# Reshaping a nanobody against a PepSY domain-containing protein

The nanobody covered a stretch of β-strands and an adjoining loop on its target, a PepSY domain-containing protein from unclassified Hyphomicrobiales. This surface mixed hydrophobic leucine and valine side chains with several arginines and a glutamate.

Target sequence: MQTQCATVFMMCAVSLAGFPDSSIAQQETCLSSNETREAVADKRAISPTAALRAARTSASGETLRARLCVHNGDLIYWVTLLTRSGKVGRVMVNAADGQVLEVR

Starting nanobody: EVQLVESGGGLVQPGGSLRLSCTTSTSILRFYMLGWYRQAPGKQRELVASIMRRGSTNYADSMKGRFTISRDNARNTVFLEMNNLTTEDTAVYYCNAITLDDDDYQINYWGQGTQVTVSS

The two are predicted to dock like this:
């Protein structure tokens, strides 16, 4: 009696074989000051000053530093800011166009 | 090691004034923000006033007009001038300084605090 043949097909790990990668680790490497200057001169990135300006439009606080990094293969700036309450925040800015991508 | 040392606390009558000082063991220009916090018995520590390295100041709403934060960069000292004190200002006052590490994570430095007591 092979009515369980369909059960074996349903048990094929088909429902389990579709699991996506559980890894969400992201690769992030930050550029040195010299590498940042080169990227800006090559027009691969906007200036750090422009990144600071972009971040100020999306978060309250005093912008302190902009750090150019490769994040998931793209150039981005991490802008560090300090709120009036004394809390450090972060803003991710697309280094090619200055679009704010994330506010932390 | 960075150290913050508060002074100037004490007993004062309502309506009186005190000036708190906080001297740092390193240049205060190293810090992005210096501030004063206070903690009354049974209450959470609260911001009183802060001053950013670039000079802008911030005050909690209840302190506006009565308290003034200032600094002397040459003496590595930040001050809190407190006027028209009431019993509700009784607390331990803490100096705070904020900088960043090499990865831009926040580092907080705290003094040991100075007691301010306002009573008649």

All structures and binding outcomes were predicted, and none was measured. Residues are numbered sequentially along each chain, not by an antibody scheme. Each step made replacements in the best binder so far, called the reference, and was judged against it.

## Step 1: p.Arg54Lys

Arg54 in CDR2 formed a salt bridge with target Glu62. With lysine in its place, affinity was predicted to hold steady, and the reference stood. Lys54 still touched Glu62 without the salt bridge, suggesting that the ion pair contributed little.

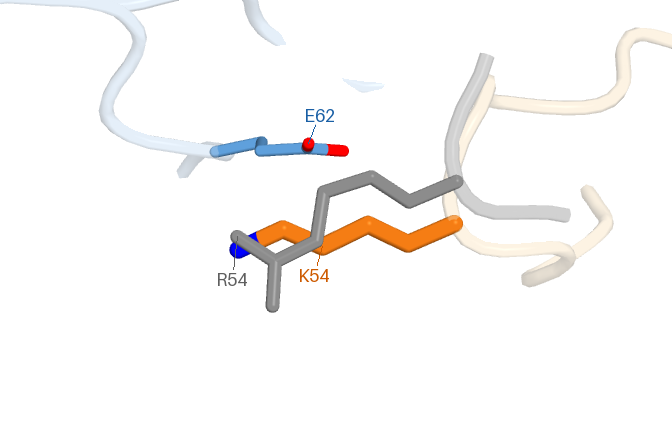
Close-up of p.Arg54Lys beside target Glu62, with the old side chain gray, the new one orange and the target blue. Each close-up shows one of several predicted models, with close polar atoms joined by dashes; some don't hold up in repeat predictions, and the text doesn't count them.

## Step 2: p.Asp102Glu/p.Asp103Thr/p.Tyr105Asn

In CDR3, Asp102 made a backbone hydrogen bond to target Arg67, Asp103 grazed target Arg67 and Arg90, and Tyr105 grazed Arg90. The predicted outcome was a wash, and nothing was kept. The contacts persisted, probably because they depended little on these side chains.

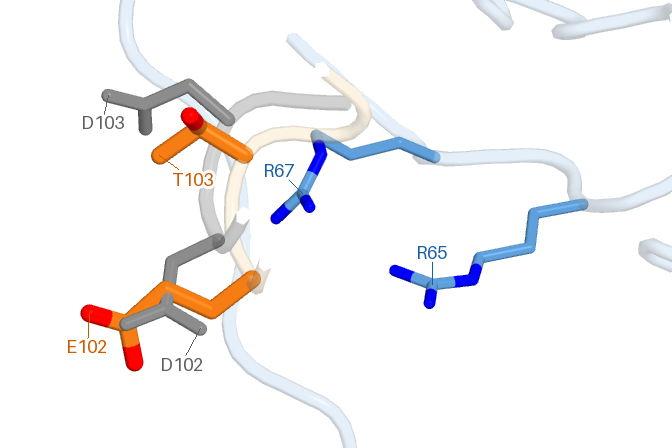
p.Asp102Glu/p.Asp103Thr beside target Arg65 and Arg67.

## Step 3: p.Met33Asn

Met33 in CDR1 lay against target Leu82, Arg84 and Gly86. Asparagine appeared highly detrimental to predicted binding and was discarded. The variant could not be placed reliably on the target. A short, polar side chain may have been unable to span Leu82 and the loop.

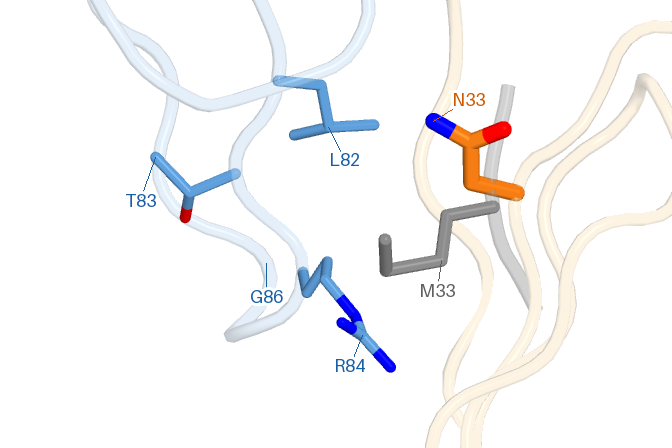
p.Met33Asn laid onto the earlier pose, near target Leu82, Arg84 and Gly86.

## Step 4: p.Met33Tyr/p.Met52Phe/p.Gln106Lys

Met33 lay along the target loop, and Met52 in CDR2 touched target Glu62 and Leu82. Gln106 in CDR3 touched target Val88 and hydrogen-bonded to the Gly86 backbone. Following these replacements, the binder was predicted to bind more strongly, and it became the reference.

Tyr33 covered target Leu82, Ser85 and Gly86 and hydrogen-bonded to the Arg84 backbone, while binder Asn58 lost its bond to that backbone. Phe52 and Lys106 preserved their predecessors' contacts. Tyrosine plausibly fitted the loop better, although this step isolated no single replacement.

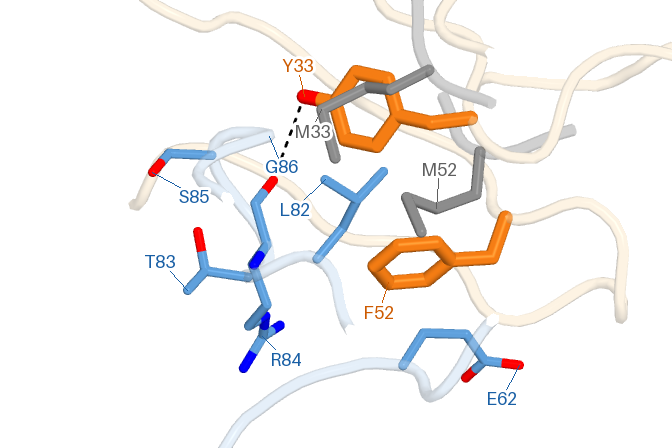
p.Met33Tyr/p.Met52Phe beside target Glu62 and Leu82 through Gly86.

## Step 5: p.Tyr33His/p.Phe52Asp/p.Asn58Leu

Tyr33 held the target loop, Phe52 touched target Glu62 and Leu82, and Asn58 in CDR2 rested on target Arg84. With this set, predicted affinity fell sharply, and the reference stood. No dependable complex emerged. Asp52 might have repelled Glu62, but the other replacements could also have been responsible.

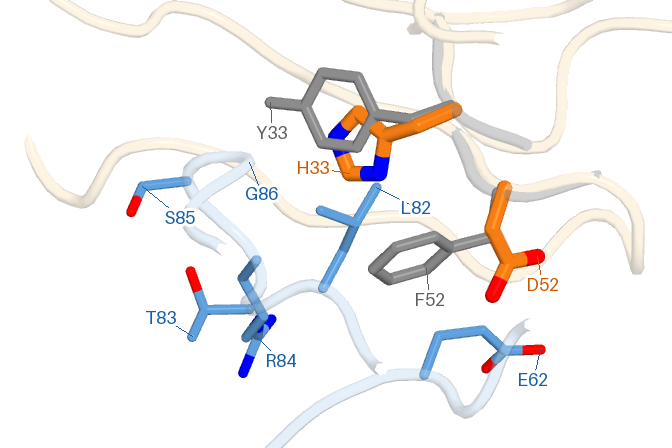
p.Tyr33His/p.Phe52Asp laid onto the earlier pose, near target Glu62, Leu82 and Arg84.

## Step 6: p.Phe52Ser/p.Asp102Pro/p.Tyr105Trp

Phe52 contacted target Glu62 and Leu82, Asp102 made a backbone bond to target Arg67, and Tyr105 skimmed target Arg90. The computed outcome was a large loss, and the set was dropped. The binding geometry was uncertain. Serine may have left Leu82 uncovered, or proline may have distorted CDR3.

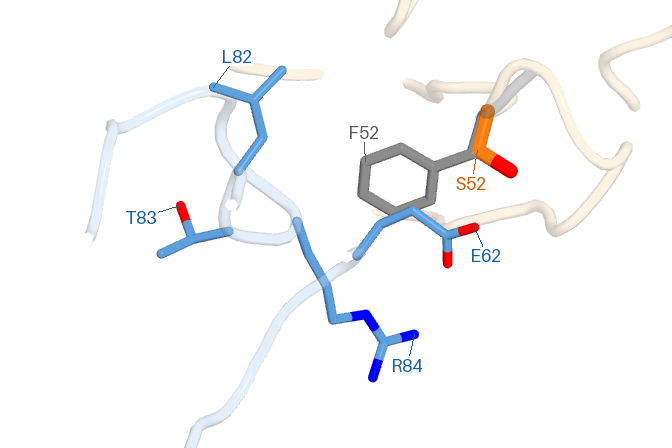
p.Phe52Ser laid onto the earlier pose, near target Glu62 and Leu82.

## Step 7: p.Tyr33Met/p.Asn58Asp/p.Leu100Glu

Tyr33 and Asn58 met the target loop, while Leu100 in CDR3 nestled against target Leu64, Arg65 and Thr80. The combination appeared severely detrimental to modelled binding and was rejected. No trustworthy arrangement was found, though putting a carboxylate in leucine's partly hydrophobic site was one plausible cost.

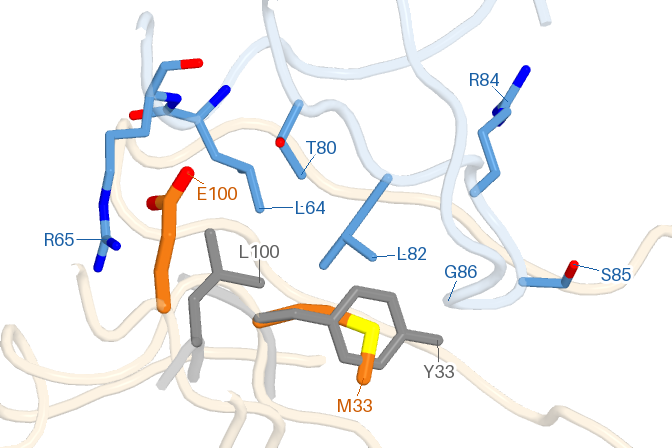
p.Tyr33Met/p.Leu100Glu laid onto the earlier pose, near target Leu64, Arg65, Thr80 and Leu82.

## Step 8: p.Tyr33Met/p.Asp102Glu/p.Tyr105Glu

Tyr33 bonded to the target loop, Asp102 bonded to target Arg67, and Tyr105 brushed target Arg90. Following the replacements, the binder was expected to bind about as strongly as before, and the reference stood.

Met33 touched only target Leu82, and binder Tyr37, Ser50 and Ile98 lost contacts with the loop. Glu102 kept the backbone bond, and Glu105 gained a salt bridge with Arg90, which may have offset those losses.

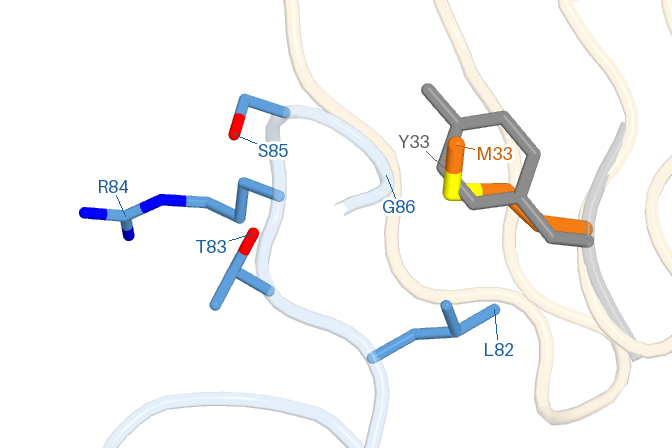
p.Tyr33Met beside target Leu82 through Gly86.

## Step 9: p.Lys106Glu

Lys106 touched target Val88 and hydrogen-bonded to the Gly86 backbone. With glutamate there, predicted affinity fell, so lysine stayed. Glu106 still touched Val88 but lost the bond. Glutamine and lysine can both donate a hydrogen bond to a backbone carbonyl, whereas glutamate cannot, which probably explained the difference.

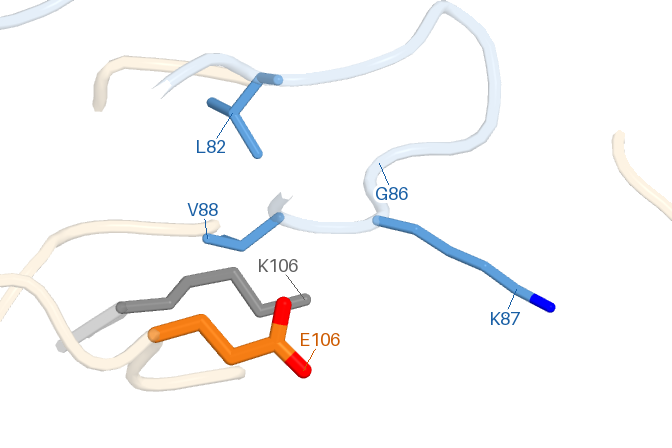
p.Lys106Glu beside target Gly86, Lys87 and Val88.

## Step 10: p.Tyr32Phe/p.Tyr33Leu/p.Asp104Asn

Tyr32 in CDR1 touched target Leu64, Tyr33 held the loop, and Asp104 in CDR3 formed salt bridges with target Arg65 and Arg67. Against the reference, the predicted outcome was a loss, and nothing was kept.

Phe32 still met Leu64, but Leu33 reached only target Leu82, and Asn104 traded the salt bridges for a hydrogen bond to Arg65. Both the lost charge and the reduced loop contact could have mattered.

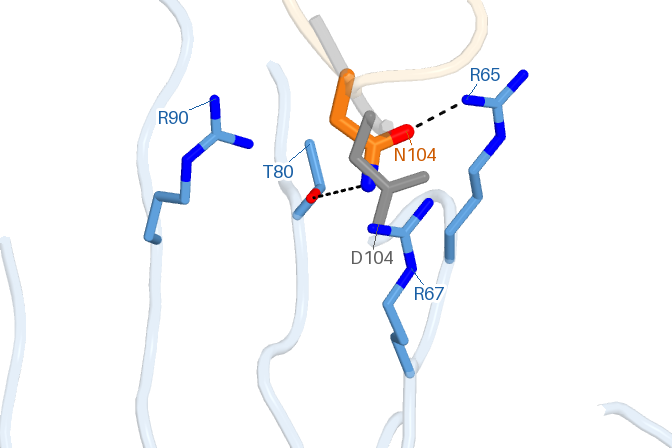
p.Asp104Asn beside target Arg65, Arg67, Thr80 and Arg90.

## Step 11: p.Asp104Trp

Besides its salt bridges, Asp104 made a backbone hydrogen bond to target Arg90. Tryptophan appeared detrimental to predicted binding and was discarded. Trp104 kept that bond and lay against target Arg65 and Thr80, but the salt bridges vanished, and binder Leu100 lost contact with both residues. The bulky, neutral ring probably crowded its neighbour while sacrificing charge complementarity.

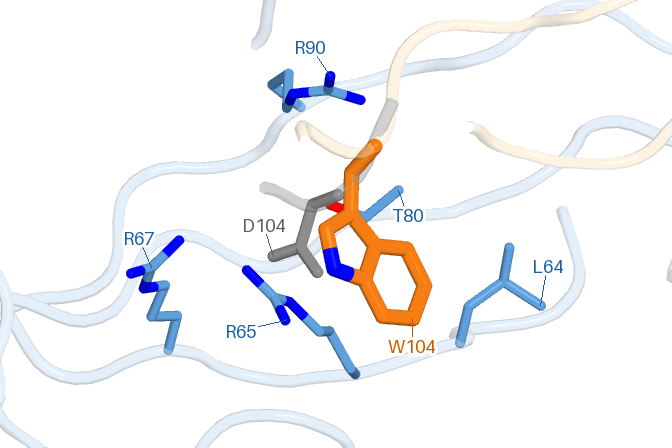
p.Asp104Trp among target Arg65, Arg67, Thr80 and Arg90.

## Step 12: p.Asp102Glu

Asp102 made a backbone hydrogen bond to target Arg67. Following its replacement, the binder was predicted to bind about as strongly as before, so the reference stood. Glu102 made the same bond, which presumably did not depend on side-chain length.

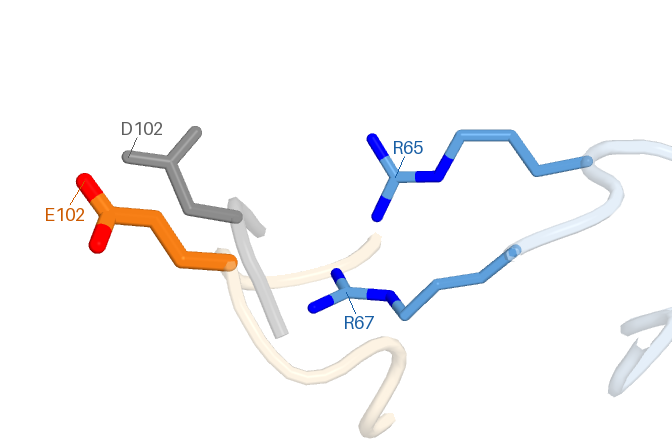
p.Asp102Glu beside target Arg65 and Arg67.

## Step 13: p.Asn58Gly

Asn58 rested against target Arg84. With glycine there, predicted affinity rose, and the variant became the reference. Gly58 scarcely reached Arg84, so its own contacts did not explain the gain. Removing the side chain may have made room for Arg84 to settle against binder Tyr33 and Phe52, both of which lay against it in the new reference.

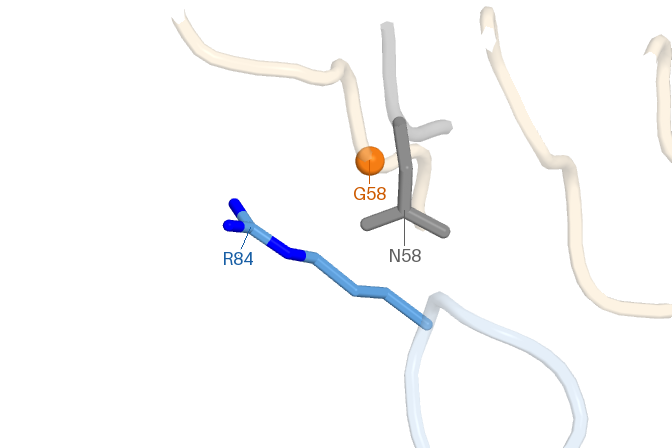
p.Asn58Gly beside target Arg84.

## Step 14: p.Tyr33Met/p.Phe52Met/p.Gly58Asn

Tyr33 and Phe52 both contacted target Leu82 and Arg84, with Gly58 just grazing Arg84. The computed outcome of restoring their starting residues was a loss, and the reference stood.

Asn58 regained its contact, but Met33 lacked tyrosine's hydrogen bonds, Met52 missed Arg84, and binder Tyr37 and Leu47 lost target Ser85. The aromatic pair and glycine seemed, as a group, to fit the loop better.

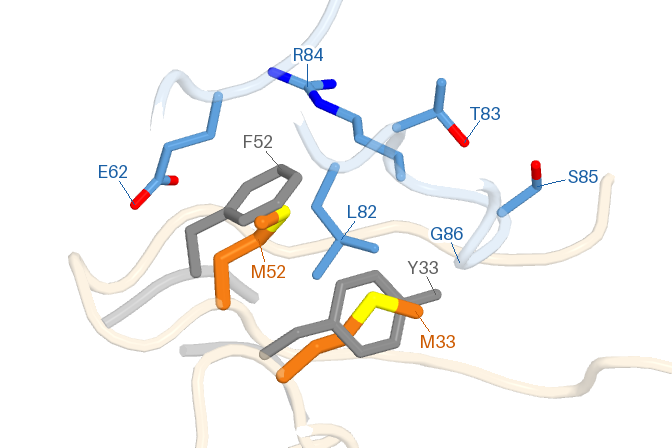
p.Tyr33Met/p.Phe52Met beside target Glu62 and Leu82 through Gly86.

## Step 15: p.Thr57Ile/p.Asp102Glu/p.Tyr105Asn

Thr57 in CDR2 had no consistent target contact. Asp102 now only brushed target Arg65 and Arg67, and Tyr105 brushed target Arg90. The set appeared beneficial to predicted binding and was carried forward as the reference.

The new residues were equally peripheral, so contacts offered no explanation. Ile57 was the only previously untried replacement, but it was never isolated and could not be given the credit.

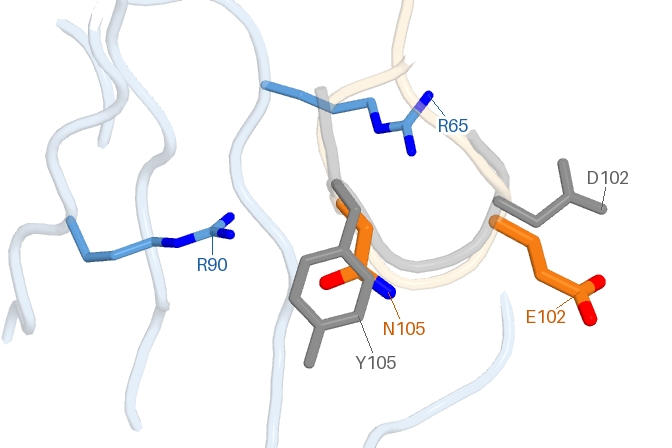
p.Asp102Glu/p.Tyr105Asn beside target Arg65 and Arg90.

## Step 16: p.Tyr33Gln/p.Phe52Lys/p.Ile98Tyr

Tyr33, Phe52 and the CDR3 residue Ile98 converged on target Leu82 and the adjoining loop. Following their replacement, the binder was predicted to bind far more weakly, and the variant was dropped. Its position on the target was unresolved. Polar or charged groups probably disrupted the hydrophobic cluster around Leu82, though their individual effects could not be separated.

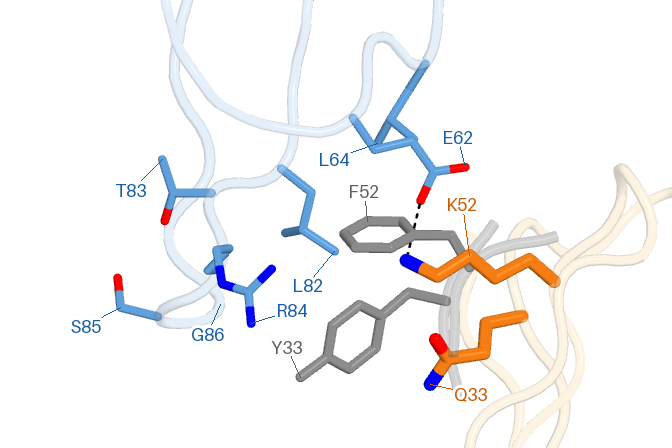
p.Tyr33Gln/p.Phe52Lys laid onto the earlier pose, near target Glu62, Leu82 and Arg84.

## Step 17: p.Tyr33Phe

Tyr33 touched target Leu82, Arg84, Ser85 and Gly86 and hydrogen-bonded to the Arg84 backbone. With phenylalanine there, predicted affinity fell steeply, so tyrosine stayed.

Phe33 retained only Leu82, and binder Tyr37, Leu47 and Ser50 lost their loop contacts. New contacts from binder Arg54 and Asp104 did not compensate. Since only a hydroxyl had been removed, that group probably secured the loop against the surrounding binder residues in this reference.

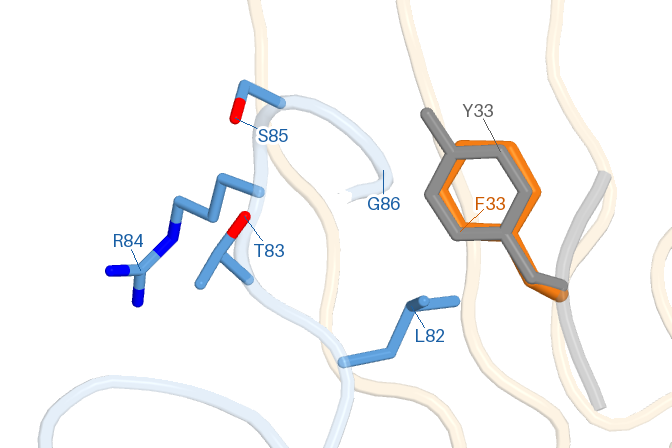
p.Tyr33Phe beside target Leu82 through Gly86.

## Step 18: p.Tyr33Met/p.Gly58Asn/p.Asn105Asp

Tyr33 held the loop, while Gly58 and Asn105 lightly touched target Arg84 and Arg90, respectively. The predicted outcome was a large loss, and the reference stood.

Met33 reached only target Leu82, Asn58 again met Arg84, and binder Leu47 and Ser50 lost their loop contacts. Asp105 formed a salt bridge with Arg90, as Glu105 had in step 8, but this apparently could not offset changing both positions 33 and 58.

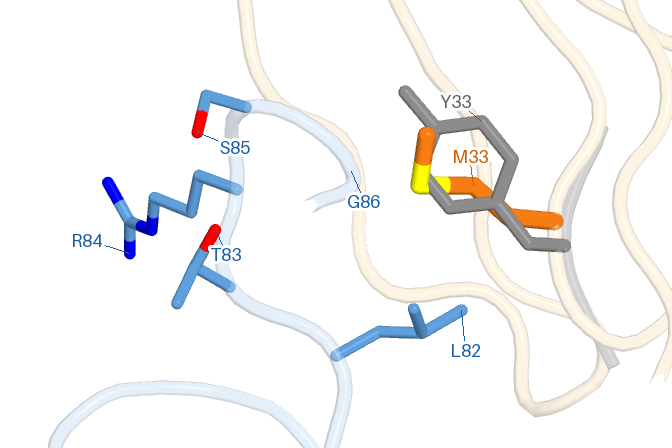
p.Tyr33Met near target Leu82, Arg84, Ser85 and Gly86.

## The resulting design

The best design was the reference from step 15, which was predicted to bind far better than the starting nanobody. It carried p.Met33Tyr/p.Met52Phe/p.Thr57Ile/p.Asn58Gly/p.Asp102Glu/p.Tyr105Asn/p.Gln106Lys, and its interface was modelled with confidence.

Final sequence: EVQLVESGGGLVQPGGSLRLSCTTSTSILRFYYLGWYRQAPGKQRELVASIFRRGSIGYADSMKGRFTISRDNARNTVFLEMNNLTTEDTAVYYCNAITLDEDDNKINYWGQGTQVTVSS

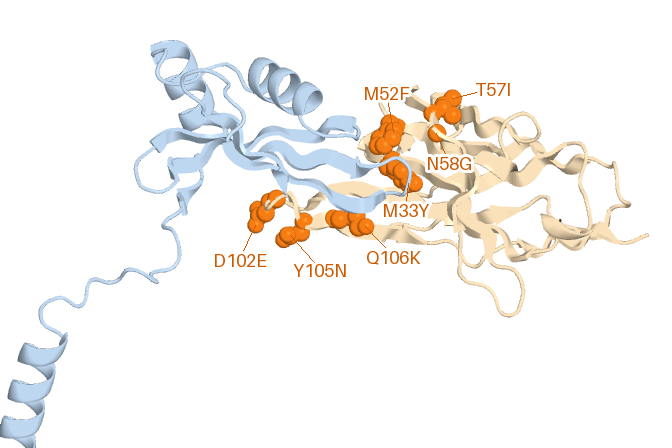
The whole final complex, with the target pale blue, the binder pale orange and side chains that differ from the start as orange spheres.

## What the target wanted from a binder

The predictions favored a close fit around target Leu82 and the Arg84 to Gly86 segment. On the binder, this meant tyrosine at 33, offering both a ring and a hydroxyl, beside hydrophobic Phe52 and Ile98, with glycine at 58. Binder Tyr37, Leu47 and Ser50 completed the hold on the loop.

In CDR3, the predictions favored an acidic residue at 104, facing the target's arginines, and a hydrogen-bond donor at 106 for the target Gly86 backbone. Binder Leu100 and Tyr32 covered target Leu64, although neither was tested alone. Binder positions 54, 102, 103 and 105 tolerated some variation.

The replacements to avoid on their own were asparagine or phenylalanine at 33, tryptophan at 104 and glutamate at 106. Polar or charged residues at 52, 98 or 100 also accompanied large predicted losses, though always alongside other replacements. Despite the target's many arginines, no step that added negative charge improved predicted binding.